Designing a minibinder for a DUF7344 domain-containing protein

Target sequence: MDQTSANRMEAACSLLAESERRFLLYQLAGERSANLEDLIAQVAAWELDARADAIDKEVRQRVYVSLVHNHLPRLEDYDIIEYDLRSGDIVLAEGFEDIKPLLEQFRQTEAESELRERPPL

Starting binder sequence: SRESLDAIFAILLEALREVFESKGGSPEVRELFEELEEAVEQEDISEEEFKSFLAEIIELYRSQ

Predicted complex (target, then binder):
Amino acid sequence: MDQTSANRMEAACSLLAESERRFLLYQLAGERSANLEDLIAQVAAWELDARADAIDKEVRQRVYVSLVHNHLPRLEDYDIIEYDLRSGDIVLAEGFEDIKPLLEQFRQTEAESELRERPPL
Amino acid sequence: SRESLDAIFAILLEALREVFESKGGSPEVRELFEELEEAVEQEDISEEEFKSFLAEIIELYRSQ
Repeated sequence: MDQTSANRMEAACSLLAESERRFLLYQLAGERSANLEDLIAQVAAWELDARADAIDKEVRQRVYVSLVHNHLPRLEDYDIIEYDLRSGDIVLAEGFEDIKPLLEQFRQTEAESELRERPPL
Repeated sequence: SRESLDAIFAILLEALREVFESKGGSPEVRELFEELEEAVEQEDISEEEFKSFLAEIIELYRSQ
């Protein structure tokens, strides 16, 4: 493995080791864009395994802090996304292509594991 | 879920093993990485513990 490939892989692993960050990236990967308020609701619902409209304000605030002060700045630093907190717009950027193969591998792996643990009735 | 986490840990460890065994992994980085691999295999390591251990290893890797 050459140095450039090693640096890309290390960065991808560092970014994708966090389950909350993988989940938000799964939401972005489908439409290539999202709104911040919608992402907060989706992440909060995923975290509590609950409907989005049932999530109280305290959980939403905790998720807002996690996204705005941790996940979004880190993803922007690696050119994975661009975002504007005034509009709430978040879009995939060119660096996403560097992590996309590993992200898809994680997505498939997590989906398969969930089916084995919670088989449909 | 535990099985999902174990599968994710395995993918991360395999990918990073190749990185650290190539030109960048010092003996210290590789030794700490092997400790993390052993912890994953032998103990019920939490996601937070895994992330913290991995972050320390990656910071050491980047500093060299």

All structures and binding changes here are computed predictions, not measurements.

Problem: In the first round, is the binder with E3S and I8W predicted to improve on the baseline, our starting design?

Solution: No, it is a large step backward. Binder E3 sits near the like-charged target E117, while I8, also in helix 1, nestles against target R22, F106 and E110. With serine and tryptophan there, the binder cannot be placed reliably. Tryptophan may be too bulky, but either swap could be responsible.

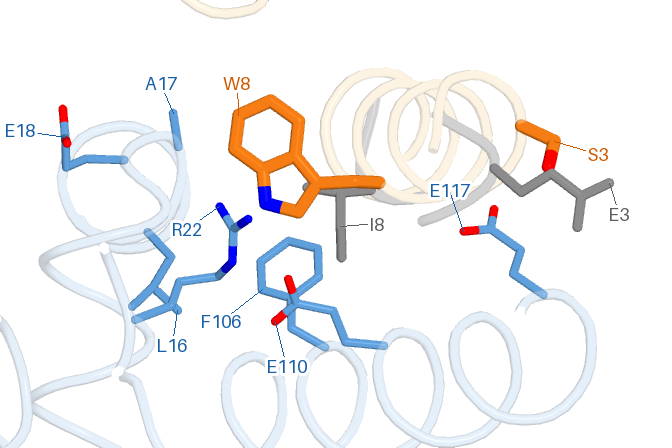
E3S and I8W overlaid on the earlier pose near target R22, F106, E110 and E117, with old side chains gray, new ones orange and target residues blue. Throughout, dashed lines are the polar contacts of just the one model drawn; the discussion ignores those that don't recur across predictions.

Problem: How do S1G and K51Y alter predicted recognition of the target?

Solution: Recognition worsens sharply. Binder S1 hydrogen-bonds to target E117, and K51 in helix 3 forms a salt bridge with target E18. The swaps remove a hydroxyl and replace a flexible, charged chain with a large ring. No dependable binding arrangement emerges, and their effects cannot be separated.

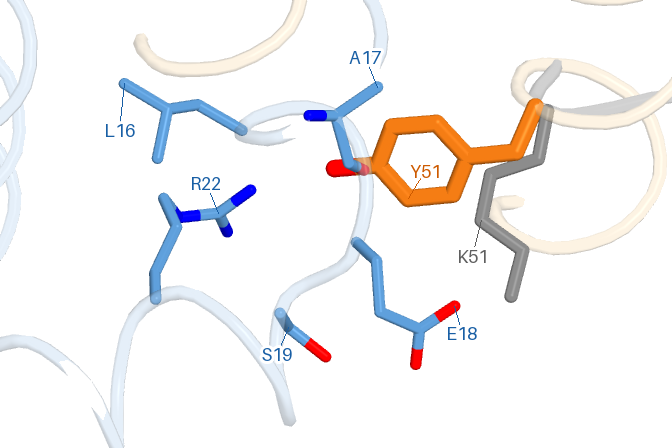
K51Y overlaid on the earlier pose near target A17, E18 and S19.

Problem: Is predicted binding gained or reduced with E47G?

Solution: Greatly reduced. Binder E47 in helix 3 hydrogen-bonds to target S19. Glycine has no side chain to offer and can also loosen a helix, which may be why the variant finds no convincing position on the target.

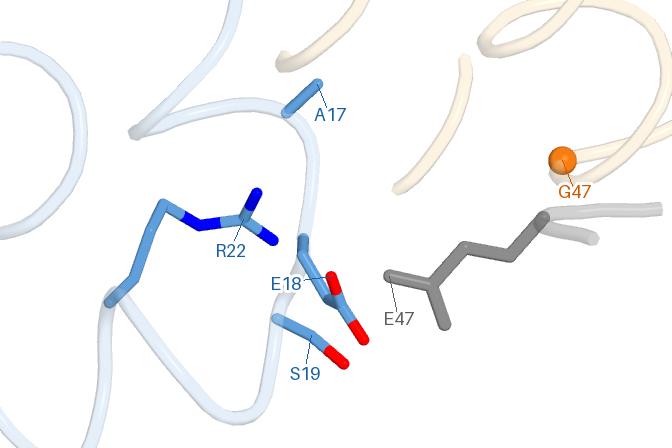
E47G beside target A17, E18, S19 and R22.

Problem: Summarise the predicted binding consequence of L12V with R62N.

Solution: Binding falls steeply. Binder L12 in helix 1 rests against target C13, A17 and F106. R62 in helix 3 makes a salt bridge with target E10 and a hydrogen bond to target Y78. Both replacements are shorter, and asparagine is uncharged, so either site could account for the now uncertain placement.

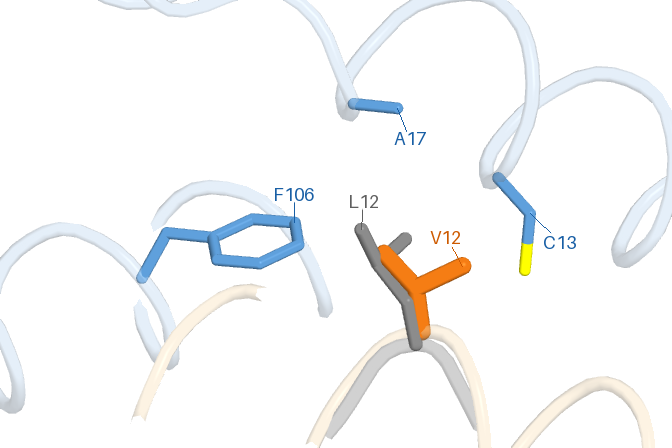
L12V, from the double swap, near target C13, A17 and F106.

Problem: Is L12V alone expected to improve on the baseline?

Solution: No, it is far worse, again without a reliable fit. Valine is hydrophobic but has one carbon fewer than leucine, and probably underfills the space among target C13, A17 and F106. This swap is enough to explain the previous round, leaving the effect of R62N unknown.

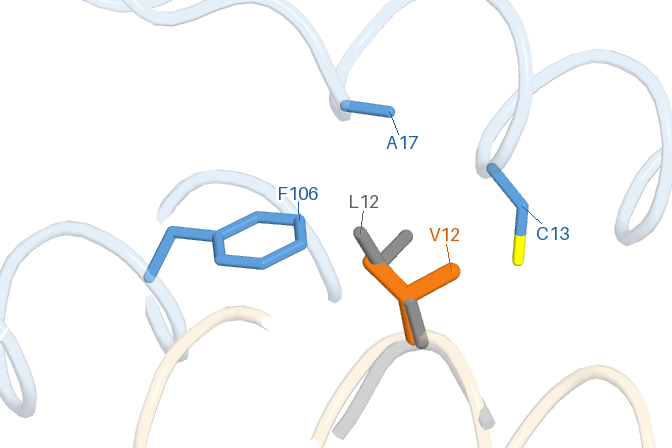
L12V alone near target C13, A17 and F106.

Problem: How does I11N change modelled recognition?

Solution: Recognition deteriorates badly. Binder I11 in helix 1 lies against target Q105, F106 and T109, whereas the asparagine variant has no trustworthy docking position. A polar amide is probably a poor substitute for hydrocarbon beside the F106 ring.

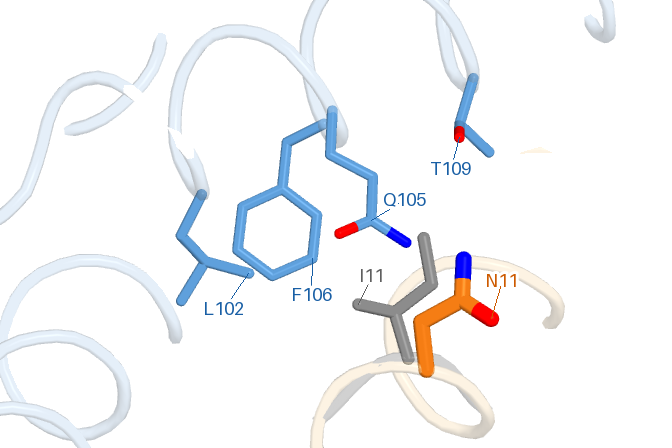
I11N overlaid on the earlier pose near target L102, Q105, F106 and T109.

Problem: Does S4R raise or lower predicted binding?

Solution: It lowers it. Binder S4 in helix 1 only grazes target E110, S113 and E117. Arginine presses against E110 and S113, and binder S22 picks up target M1. A positive charge looks well suited to these glutamates, yet no salt bridge appears, and the added contacts do not explain the decline.

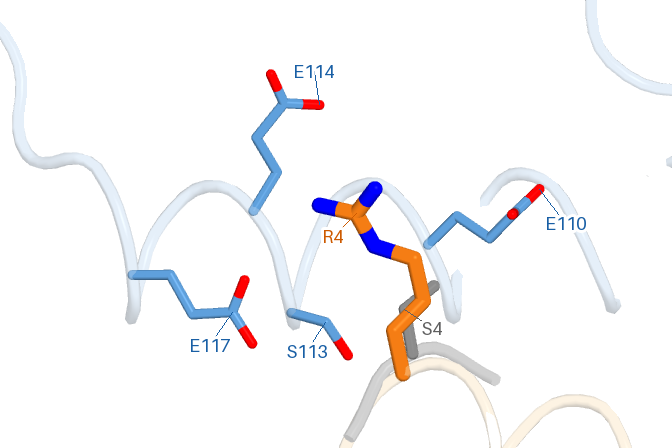
S4R near target E110, S113, E114 and E117.

Problem: What is the expected consequence of R2S with L5Q?

Solution: Binding is predicted to improve, and this variant becomes the baseline. In helix 1, binder R2 just brushes target E117 and L5 has no lasting contact; neither replacement holds on to the target. Elsewhere, binder S4 settles against target E110, I8 reaches target T109, and K23 hydrogen-bonds to target N7. The benefit seems indirect, perhaps a subtle reseating of the helix, and cannot be assigned to one swap.

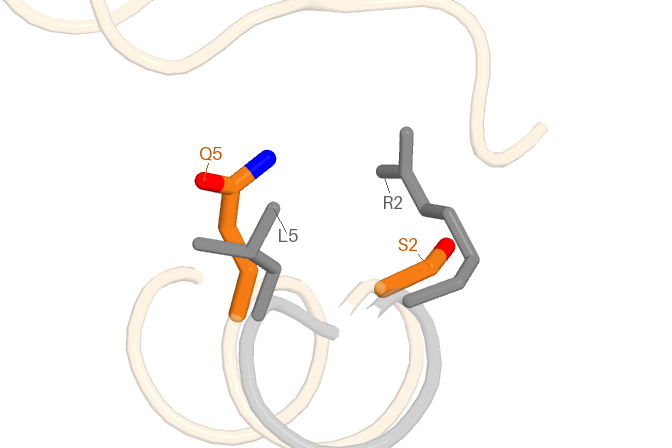
R2S and L5Q, with no target residue close enough to draw.

Problem: Is I8W by itself predicted to improve on this baseline?

Solution: No, it is a major setback. Binder I8 now fits among target R22, F106, T109 and E110, and tryptophan leaves the complex without a well-defined arrangement. Its double ring probably overcrowds the site. This swap could therefore account for the first round, though it does not clear E3S.

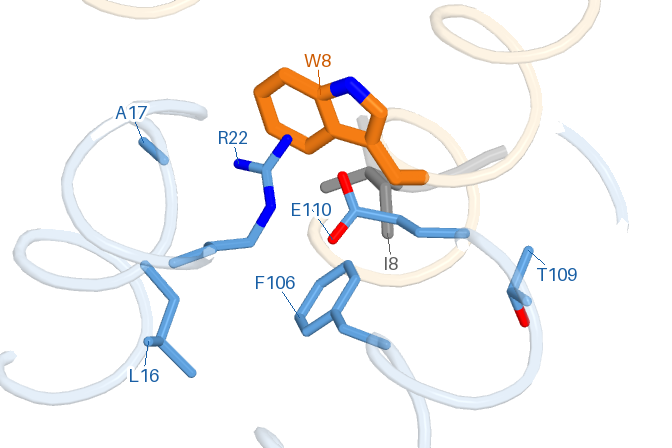
I8W near target R22, F106, T109 and E110.

Problem: How does K51V affect predicted recognition?

Solution: Recognition improves, and the swap joins R2S and L5Q in the baseline. Binder K51 touches target E18 and pairs with its charge. Valine gives up that salt bridge but sits against both A17 and E18, while binder K23 loses its hydrogen bond to target N7. Compact nonpolar contact seems worth more here than the charge pair. The earlier tyrosine may have been too large, although it came with S1G.

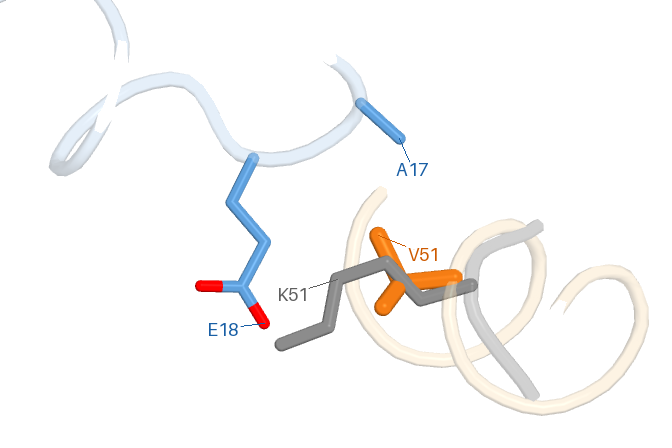
K51V beside target A17 and E18.

Problem: Is modelled binding gained or reduced with V19M and F20Y?

Solution: Reduced. In helix 1, binder V19 meets target A6 and M9; the longer methionine keeps M9 but trades A6 for M1 and E10. Neither F20 nor its replacement engages the target consistently. Binder S1, S4 and F50 gain contacts, but I8 loses target T109, I11 loses Q105 and Y61 loses E10. The pair may shift the binder into a poorer overall fit.

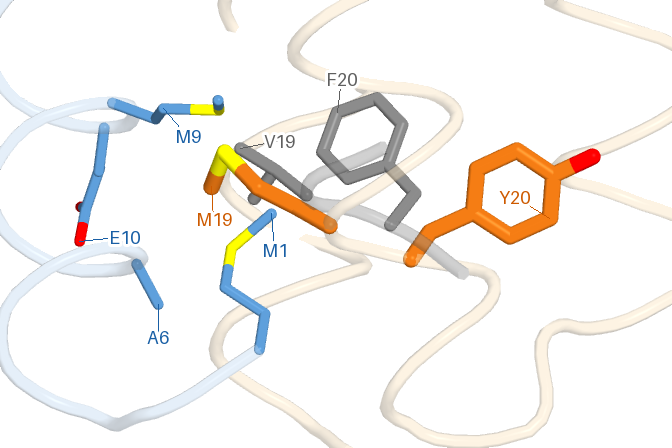
V19M and F20Y with target M1, A6, M9 and E10.

Problem: Sum up the predicted effect of L12I with A15I.

Solution: Binding is essentially unaltered, so the baseline stays. Isoleucine at binder position 12 keeps leucine's contacts with target C13, A17 and F106, suggesting that valine's shortcoming is size rather than branching. Further along helix 1, A15 touches only target M9, while isoleucine also reaches C13 and L102. Binder V19 exchanges target M9 for M1, and F50 gains target A17. The extra contact brings no net benefit.

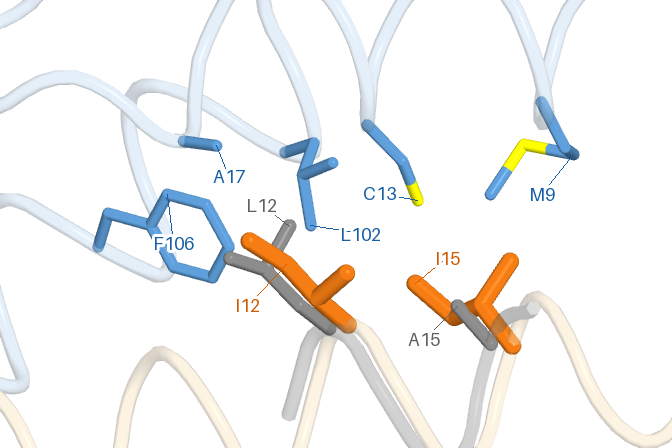
L12I and A15I among target M9, C13, A17, L102 and F106.

Problem: Is E3L predicted to be an advance on the baseline?

Solution: No, it falls far behind. Although close to the like-charged target E117, binder E3 forms a salt bridge with target R116 in this baseline. Leucine cannot pair with that charge, and the binder's placement becomes unreliable. The glutamate apparently contributes more than its acidic neighbour costs.

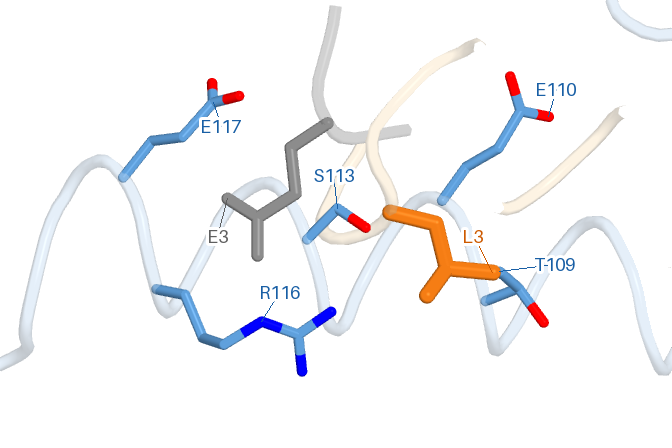
E3L overlaid on the earlier pose near target S113, R116 and E117.

Problem: How do Q42A and E48A alter expected recognition?

Solution: It is about the same, and neither swap is kept. Binder Q42 in helix 2 and E48 in helix 3 make no persistent target contact, nor do the alanines. Alanine suits helices, so trimming these side chains plausibly disturbs little.

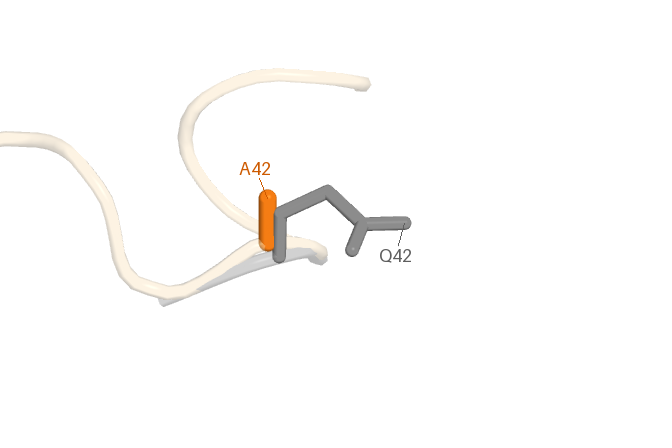
Q42A, with no target residue near enough to show.

Problem: Is predicted binding gained or reduced with S4A and E43K?

Solution: Neither; it is roughly level, and the baseline stands. Binder S4 skims target E110 and S113, while alanine rests against E110, and binder I8 slips away from target T109. The charge reversal at position 43 lies in a binder loop with no regular target contact before or after, so it probably matters little.

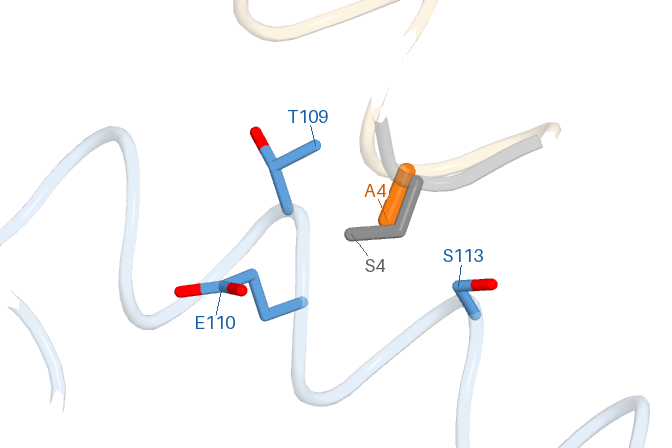
S4A, from the double swap, near target T109, E110 and S113.

Problem: What is the modelled binding consequence of I11M with I58N?

Solution: Binding is reduced. Methionine at binder position 11 keeps target Q105 and F106 and adds T109. In helix 3, I58 leans on target E10 and S14, which asparagine hardly reaches. Binder Y61 loses target E10, R62 loses its salt bridge to that residue, and V51 loses target E18. Binder S22 and K23 gain contacts near the target's N-terminus, but these do not compensate. The losses suggest that I58N loosens helix 3, though neither swap is tested alone.

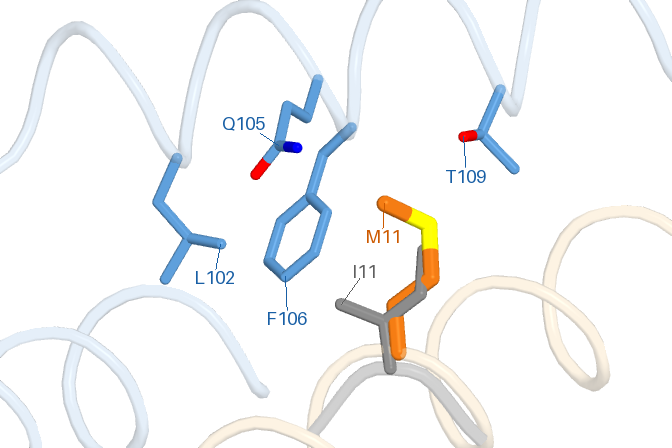
I11M near target L102, Q105, F106 and T109.

Problem: Are E47D and F50L together predicted to improve on the baseline?

Solution: No, they are a long step backward, leaving no credible docked arrangement. Binder E47 lies against target S19 and hydrogen-bonds to both its backbone and side chain, while F50, a turn along helix 3, lightly touches target A17. Aspartate keeps the charge but may be too short for those bonds, consistent with the glycine result. Losing the F50 ring could also contribute.

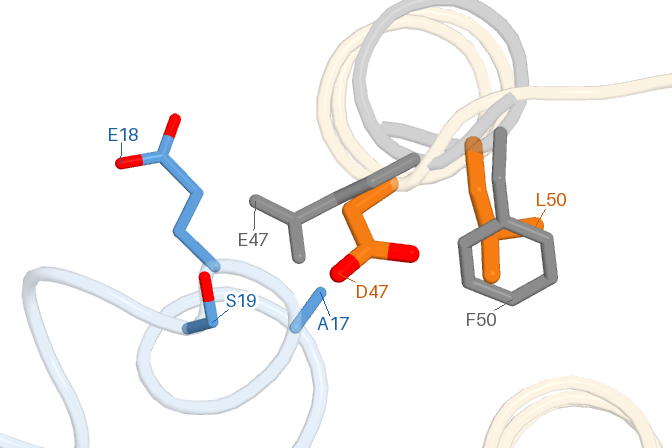
E47D and F50L overlaid on the earlier pose near target A17, E18 and S19.

Problem: How does S4A alone alter predicted recognition?

Solution: Recognition is practically unchanged, and the swap is not kept. Alanine again turns serine's glancing contacts with target E110 and S113 into a firmer one with E110. The hydroxyl seems dispensable: both small residues are tolerated here, unlike arginine.

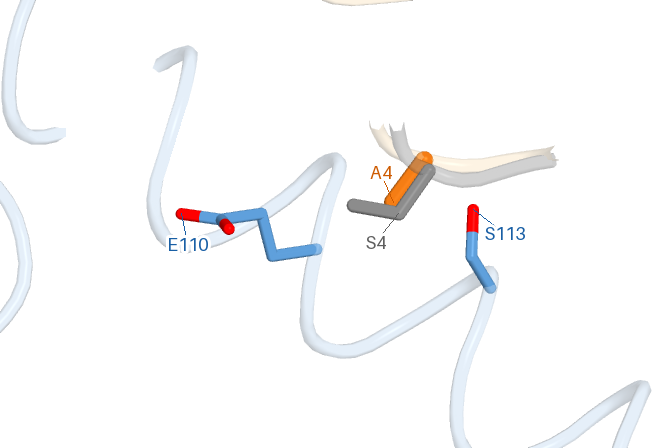
S4A alone beside target E110 and S113.

The best design carries R2S, L5Q and K51V. It has a confidently modelled interface and is predicted to bind far better than the start.

Final binder sequence: SSESQDAIFAILLEALREVFESKGGSPEVRELFEELEEAVEQEDISEEEFVSFLAEIIELYRSQ

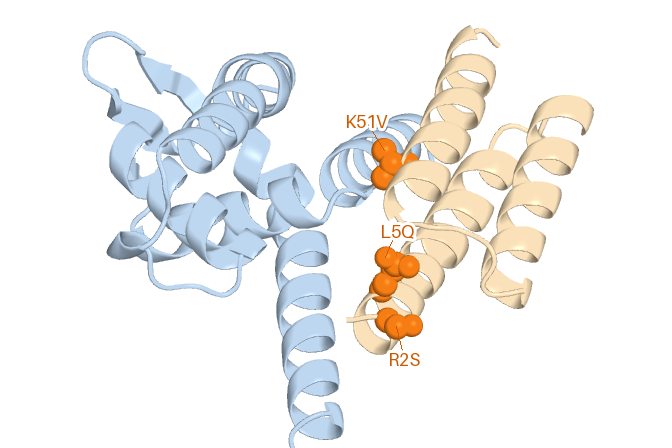
The final complex, with the target pale blue, the binder pale orange and side chains that differ from the start as orange spheres.

The predictions favor a closely fitted hydrophobic face on binder helix 1. I8, I11 and L12 surround target F106, and A15, L16 and V19 continue along target C13, M9 and A6. Position 8 suits isoleucine rather than a bulky ring, position 11 a nonpolar chain, and position 12 something of leucine's size. Position 4 does best small, and S2 with Q5 appears to help indirectly.

On helix 3, they favor compact valine at 51 against target A17 and E18 and, less certainly, isoleucine at 58 against E10 and S14. The clearest polar anchors are binder E3 with target R116 and a full-length E47 with target S19. Binder S1 with target E117 and R62 with target E10 and Y78 also persist, though neither is tested alone. The predictions argue against removing those glutamates, shrinking L12 or making I11 polar, and against assuming that more contact means better binding.